# Swapping residues in a minibinder for a DeoR family regulator

The target was a DeoR family transcriptional regulator from Bacillales.

Target sequence: MYQEERIQAILSHMAEYGRVNIGDICTLFEVSRDTARRDLVKMDELGLIIRTHGGAVLPLKPKEIYPYKDRLTRESTGKINIGRYAASLIEDGDTVILDASTTVQYAAERITSLNVTAVTNSIDIADTLSGKDNVRTYLLGGELHPRHRFLYGPATIAKLAEYRADKLLLGAGAIAEEGLFFPYEDEGFVKREMIRRAKQVILLADHTKFDKSMFFKIADLEAVSLMITDLPPKPDMMNYLEQHQIELIIVSEENTHDKNDSK

Starting minibinder: RTITVTVSSDDAELEVVADLFRLGDYVYAQAEITFDDDDGTSTQSIYAPIDLDAEEPQSYRFRTVLPDGQSADVSARYD

Structure prediction before any mutation:
Amino acid sequence: MYQEERIQAILSHMAEYGRVNIGDICTLFEVSRDTARRDLVKMDELGLIIRTHGGAVLPLKPKEIYPYKDRLTRESTGKINIGRYAASLIEDGDTVILDASTTVQYAAERITSLNVTAVTNSIDIADTLSGKDNVRTYLLGGELHPRHRFLYGPATIAKLAEYRADKLLLGAGAIAEEGLFFPYEDEGFVKREMIRRAKQVILLADHTKFDKSMFFKIADLEAVSLMITDLPPKPDMMNYLEQHQIELIIVSEENTHDKNDSK
Amino acid sequence: RTITVTVSSDDAELEVVADLFRLGDYVYAQAEITFDDDDGTSTQSIYAPIDLDAEEPQSYRFRTVLPDGQSADVSARYD
């Protein structure tokens, strides 16, 4: 069976079941795990699927986001590379605010600098950091959003307002010249306070977030000091960022598989 | 029309005439830089976005991270 024919069959399976894992592809089409992975890479390049750690899901409709655990289990070389680079920007002795974002969680996992103080409203980021001897973690309290797994509310904002941080690693649902957006107001207020408390605001977002808006405006785009993404946005956005002195770093996801065994 | 992509680093400046490809609503000029290291060969793609519907010439700059850990400035111009 040719790859193109197999891709169409995988899509037909996903139309019925919503997702696929590598094991299902191997069983259904009698191919190796390497062949199944190459199929998923090709399908992701074509925009047909969203890759996860062990498989794929269909893309969401434009104004939806996945629950946090689903977003976290989705594997993306772009998100991993963004997170790795962002972690490298954390310096010894930094105080950092870590936003409840799966891209930010990839960065949190990779912080190796010494004597880092972290503040987060994410229970998953706090869990990840709890195993690190180099990071002292403050978990903000408040009401837990069970599906998106962040803490929020007046107590969360009040405690966050007592802090000053060197850096914020921030996620967003959508990015436009008009600002940074998210679909939920309650987390949006926490993100807005995080921006107020940090000396440097570093946005971590893959290319799919650009040229979009959502229900809640978190902040003007000019609140961002540095953006880290995996592909450059459209030229008009590039020029807007330059005009407003917002630095942009593009991290490549085309690293070869025979390099960088340390991960 | 043509697009010129200039990649600058501490050691060199490279001008690349690039292939075009489409990704969704975006068109990119793609250039590839190949590096050899102790463990094998790696490739870095440089992507420069083009708005084919724009009526005016486009010029912009951004920074990219190379496989060897260095950052490089990319300058793009599309007439």

All structures and effects described here were predicted by a model rather than measured, and real binding may differ.

## Around the target's proline-rich stretch

With D37G+S45T+F62S, predicted binding went down. The binder's Phe62 had rested against the target's Pro232, Met238 and Ile250, a nonpolar patch that a small, polar serine hardly reached. Gly37 gave up a salt bridge to target Lys259, and the binder shifted. Thr45 gained a backbone hydrogen bond to target Ser252, but the missing ring probably mattered more.

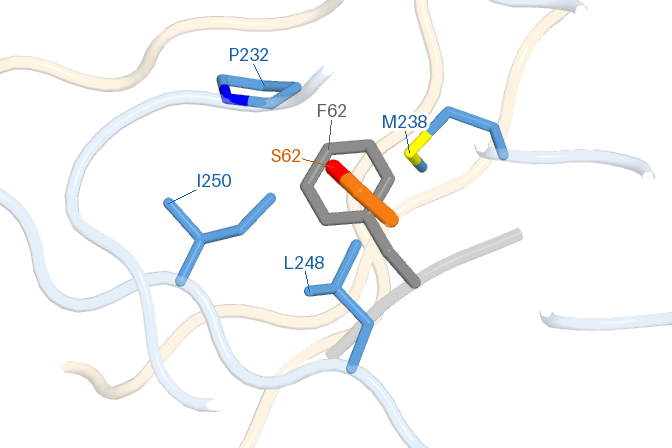
F62S beside target Pro232, Met238 and Ile250, with the old side chain gray, the new one orange and target residues blue. Throughout, dashed lines are the polar contacts of just the one model drawn; the text follows the consensus of the predictions, so the two can differ.

Consider D37L+P49A+Y60W. Relative to the parent sequence, the best design so far, predicted affinity was sharply lowered. The binder's Pro49 and Tyr60 had both leaned on target Pro235. Shrinking one and enlarging the other may have spoiled that fit, but the mutant could not be placed reliably, so its contacts were unknown.

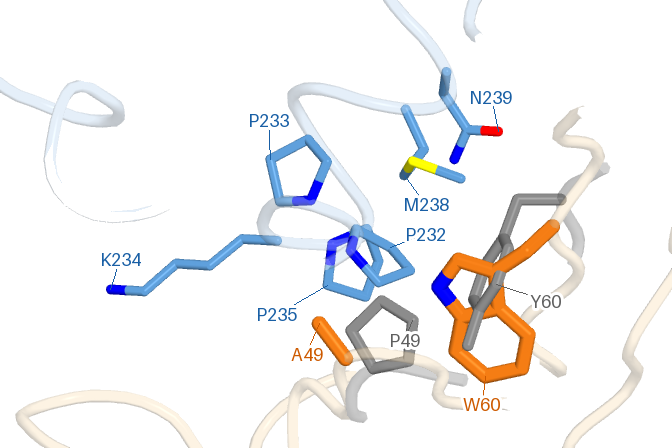
P49A+Y60W laid onto the parent's pose, near target Pro232, Pro235 and Met238.

There was reason to expect that Q30R+Q44M+I50L made binding stronger. The contacts did not explain why. The binder's Arg30 had no steady partner, Met44 touched target Ser252 less than glutamine had, and Leu50 only grazed target Pro235, like isoleucine before it. A salt bridge from binder Arg61 to target Glu242 even disappeared. This mutant became the parent sequence.

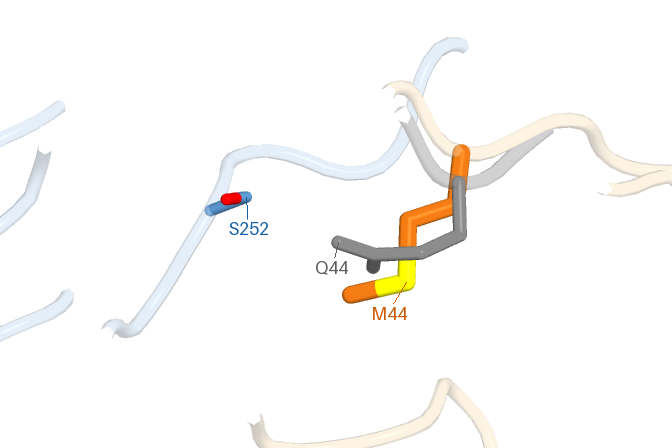
Q44M next to target Ser252.

## The paired strands and their neighbors

What happened with P49L+R63I was that predicted binding fell steeply, leaving no trustworthy pose. The binder's Arg63 had formed a salt bridge with target Glu247 while its backbone paired with target Leu248 and Ile250. Isoleucine could not supply that charge, and leucine may have fitted poorly where the compact Pro49 had met the target's prolines. Either swap could have been responsible.

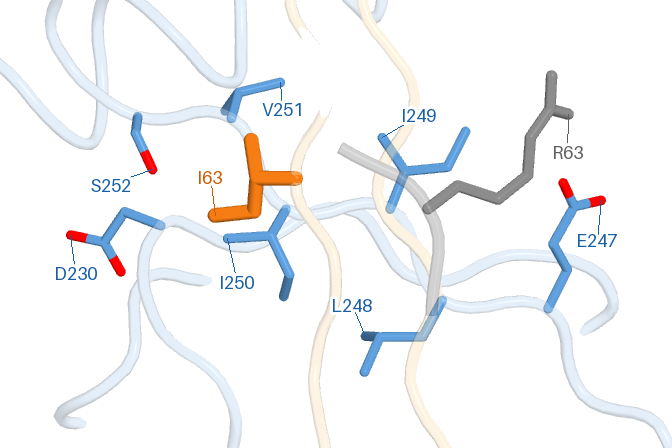
R63I laid onto the parent's pose, along target Glu247 through Ser252.

For F21Y+S42N, modelled affinity was neither clearly raised nor lowered, and the parent sequence was kept. Binder position 21 had no lasting contact with either ring. Position 42 went from brushing target Glu254 and Thr256 to brushing Glu254 and Asn255, so these conservative swaps apparently had little to disturb.

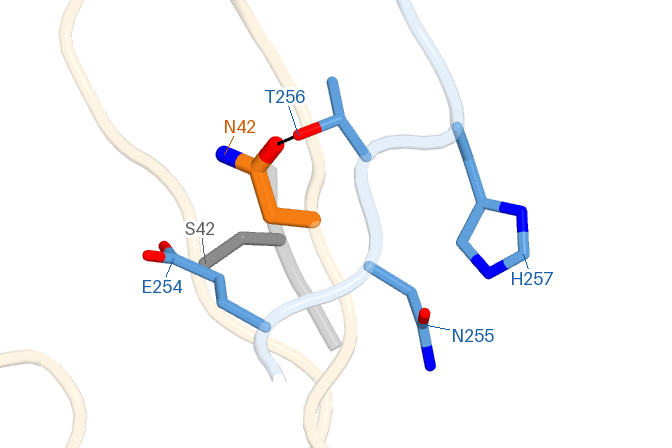
S42N near target Glu254, Asn255 and Thr256.

Y26W+R61V was expected to make binding weaker. The binder's Tyr26 had hydrogen-bonded to target Asp211 and lain against Pro233 and Lys234. Tryptophan kept only the Lys234 contact, suggesting that a larger ring was no substitute for a well-placed hydroxyl. Valine also removed Arg61's light touch on target Met238 and Glu242.

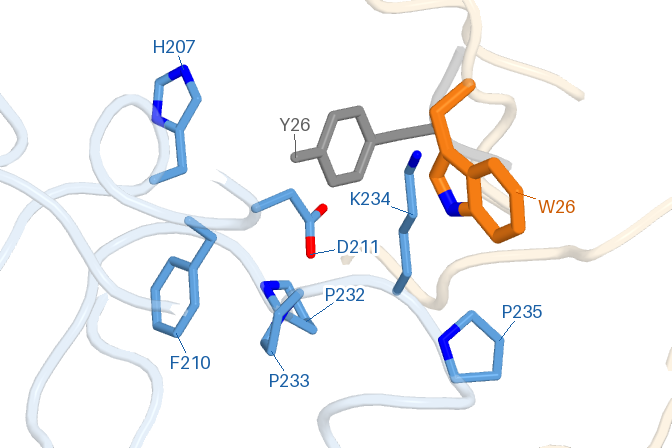
Y26W among target Asp211, Pro233 and Lys234.

## Outside the contact surface

With D19E+I33F, computed binding went up. Neither binder position held a steady contact before or after. Elsewhere, binder Arg61 regained its salt bridge to target Glu242, while binder Val65 added packing against target Ile249 and a backbone hydrogen bond with Ser252. Glutamate generally suits a strand better than aspartate, and phenylalanine may have altered the binder's own packing, so the benefit was plausibly indirect. Both swaps joined the parent sequence.

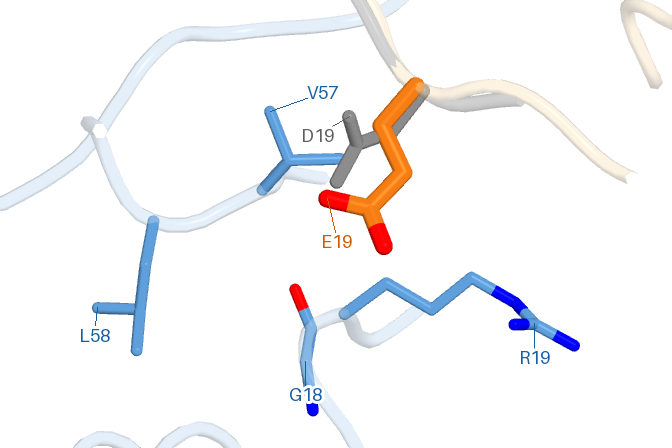
D19E with target Gly18, Arg19, Val57 and Leu58, the old binder laid onto the new pose.

Consider A72G+S75E, whose predicted affinity was far below that of the parent sequence. These binder positions also lacked steady contacts in either form, yet the pose moved, the Arg61 salt bridge broke and binder Tyr26 left target Pro233. Glycine tends to destabilize strands, which offered a possible explanation where direct contacts gave none.

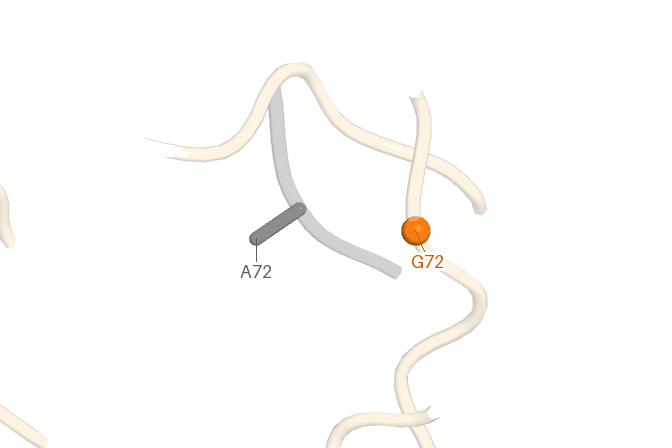
A72G, with the old binder laid onto the new pose and no target residue close enough to draw.

There was reason to expect much weaker binding from L20Y+D25E+S42A, for which no dependable pose emerged. Alanine lacked the hydroxyl of binder Ser42, which had hydrogen-bonded to target Glu254. Binder Asp25 had only skimmed target Lys234, and Leu20 had no regular partner, though a bulkier tyrosine there might have disturbed the fold. The effects could not be separated.

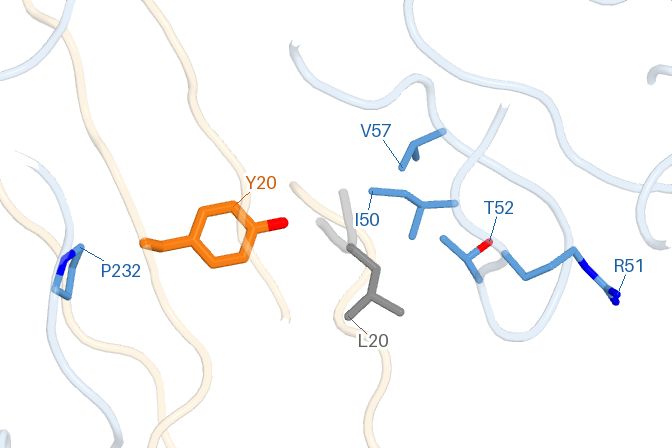
L20Y laid onto the parent's pose, with target Ile50, Arg51, Thr52 and Pro232.

## Where the target's strand becomes a loop

With S45D+V65A, predicted binding dropped a long way. The binder's Val65 had nestled among target Tyr85, Ile249 and Val251, with backbone bonds to Ile250 and Ser252. Alanine retained only Tyr85 and the Ile250 bond, and the binder's neighboring Leu66 and Pro67 lost contacts too. Asp45 bonded to target Asn255 in place of Ser252. Valine's branched side chain likely both filled the patch and steadied the strand.

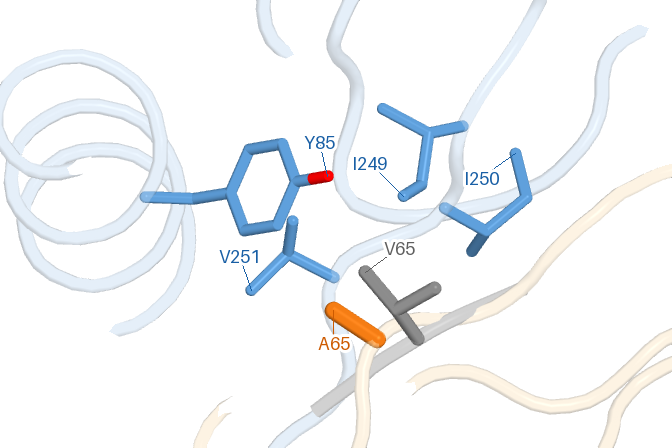
V65A against target Tyr85, Ile249, Ile250 and Val251.

Take T43E+L66I: relative to the parent sequence, computed affinity was lowered. Binder Glu43 kept threonine's backbone bond to target Asn255 but lost its packing there. Leu66 had lain against target Ser252 and Glu254, whereas isoleucine made no lasting contact, and binder Val65 let go of target Ile249 and Ser252. Branching closer to the backbone may have been the wrong shape for position 66.

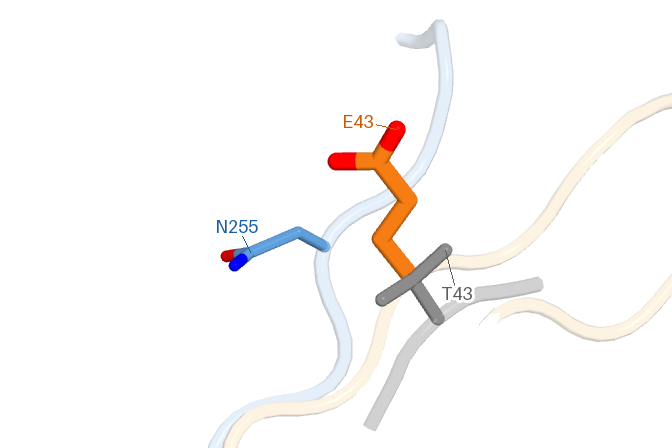
T43E beside target Asn255, the old binder laid onto the new pose.

## The target's helix and the binder's wider sheet

M44I+Y60R was expected to make binding much weaker. The binder's Tyr60 had covered Pro235 and Met238 on a target helix. Arginine instead hydrogen-bonded to target Asn239 and formed a salt bridge with Glu242, which binder Arg61 lost. The pose shifted, and Ile44 settled against target Glu254. The new polar bonds seemingly did not repay the lost nonpolar packing.

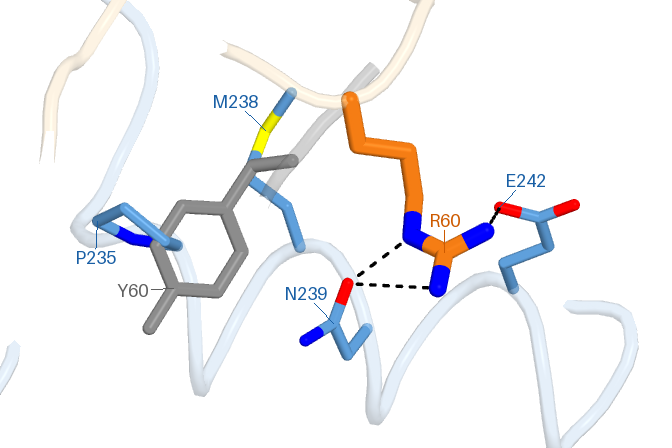
Y60R by target Pro235, Met238, Asn239 and Glu242.

What happened with A12V+E13T+L23I was that modelled binding went down. Binder position 23 traded target His207 for Leu48 as the pose moved, while positions 12 and 13 stayed out of the interface. New backbone bonds formed to Asp258 and Asn260 in the target's tail, but apparently did not offset losses at its Glu242, Ile249 and Ser252.

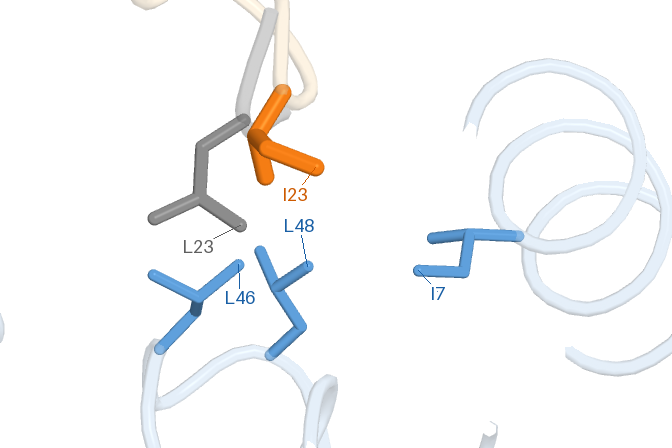
L23I with target Ile7, Leu46 and Leu48, the old binder laid onto the new pose.

Consider A12V+I46V+Y60F. Its predicted affinity was lower than that of the parent sequence. Binder Phe60 still covered target Pro235 and Met238, and neither new valine engaged the target. However, the binder shifted, and its Val65 lost packing against target Ile249 and the backbone bond to Ile250.

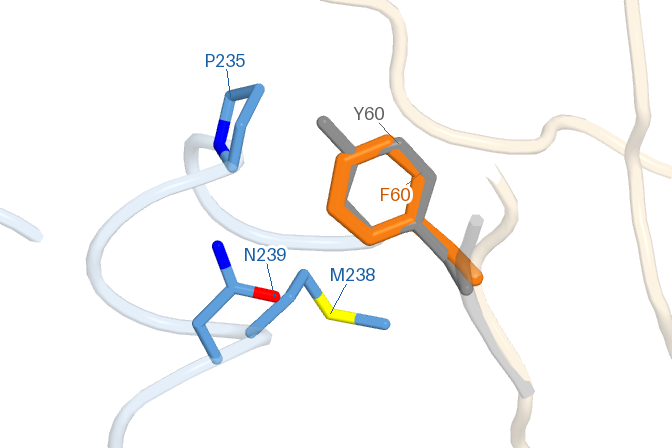
Y60F near target Pro235, Met238 and Asn239.

There was reason to expect that S45P+Y60F made binding weaker. Binder Pro45 preserved the backbone bond to target Ser252, and Phe60 preserved the helix packing. As in the previous mutant, though, the Arg61 salt bridge broke and Val65 loosened its hold. That hinted at a role for tyrosine's hydroxyl, although Y60F was never tried alone.

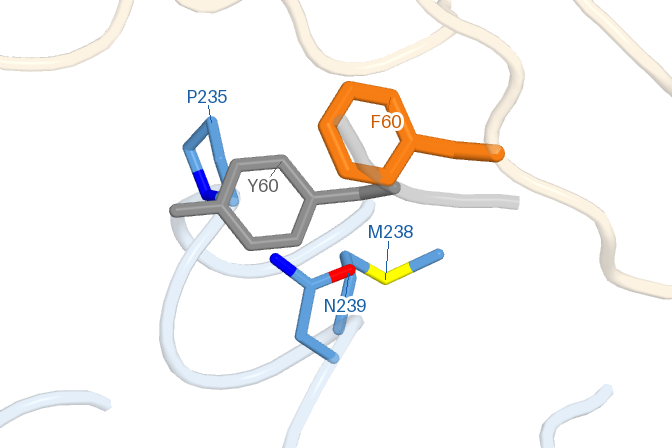
Y60F in the S45P+Y60F mutant, with target Pro235, Met238 and Asn239.

With F21L+R30K, predicted binding went down sharply. Binder position 21 had no steady contact either way, and lysine lost only Arg30's glancing touch on target Asn255, too little to explain the drop. The pose changed, and binder Val65 parted from target Ile249 and Ile250. Since tyrosine had been tolerated at position 21, an aromatic ring there may have supported the binder's sheet.

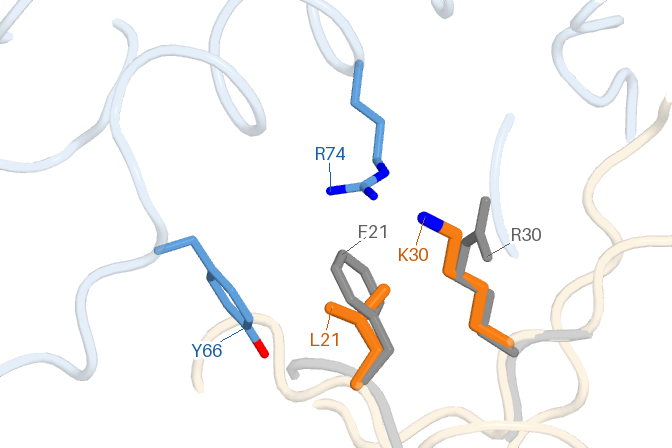
F21L+R30K with target Tyr66 and Arg74, the old binder laid onto the new pose.

## The whole interface

The best design carried Q30R+Q44M+I50L and D19E+I33F. It had a confidently modelled interface and was predicted to bind far better than the start, although none of its new side chains made a steady target contact.

Final sequence: RTITVTVSSDDAELEVVAELFRLGDYVYARAEFTFDDDDGTSTMSIYAPLDLDAEEPQSYRFRTVLPDGQSADVSARYD

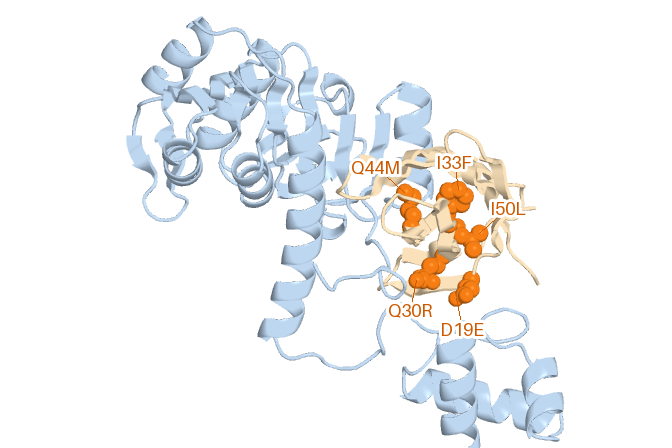
The final complex, with the target pale blue, the binder pale orange and side chains that differ from the start as orange spheres.

The predictions favored a binder strand that paired, through Arg63 and Val65, with the target's backbone at Ile250 and Ser252. Along it they favored a branched nonpolar side chain at position 65 for target Tyr85, Ile249 and Val251, leucine at 66, and an aromatic ring at 62 for target Pro232, Met238 and Ile250. A compact proline at binder position 49 and a tyrosine at 60 suited the target's helix, while the hydroxyls of binder Tyr26 and Ser42 suited target Asp211 and Glu254, respectively.

Because every mutant combined swaps, these preferences remained inferences. The predictions argued against shrinking the nonpolar anchors, trading them for polar side chains, or putting glycine into a strand. They also argued against treating positions outside the interface as free to change, since swaps there accompanied both gains and large losses in expected binding.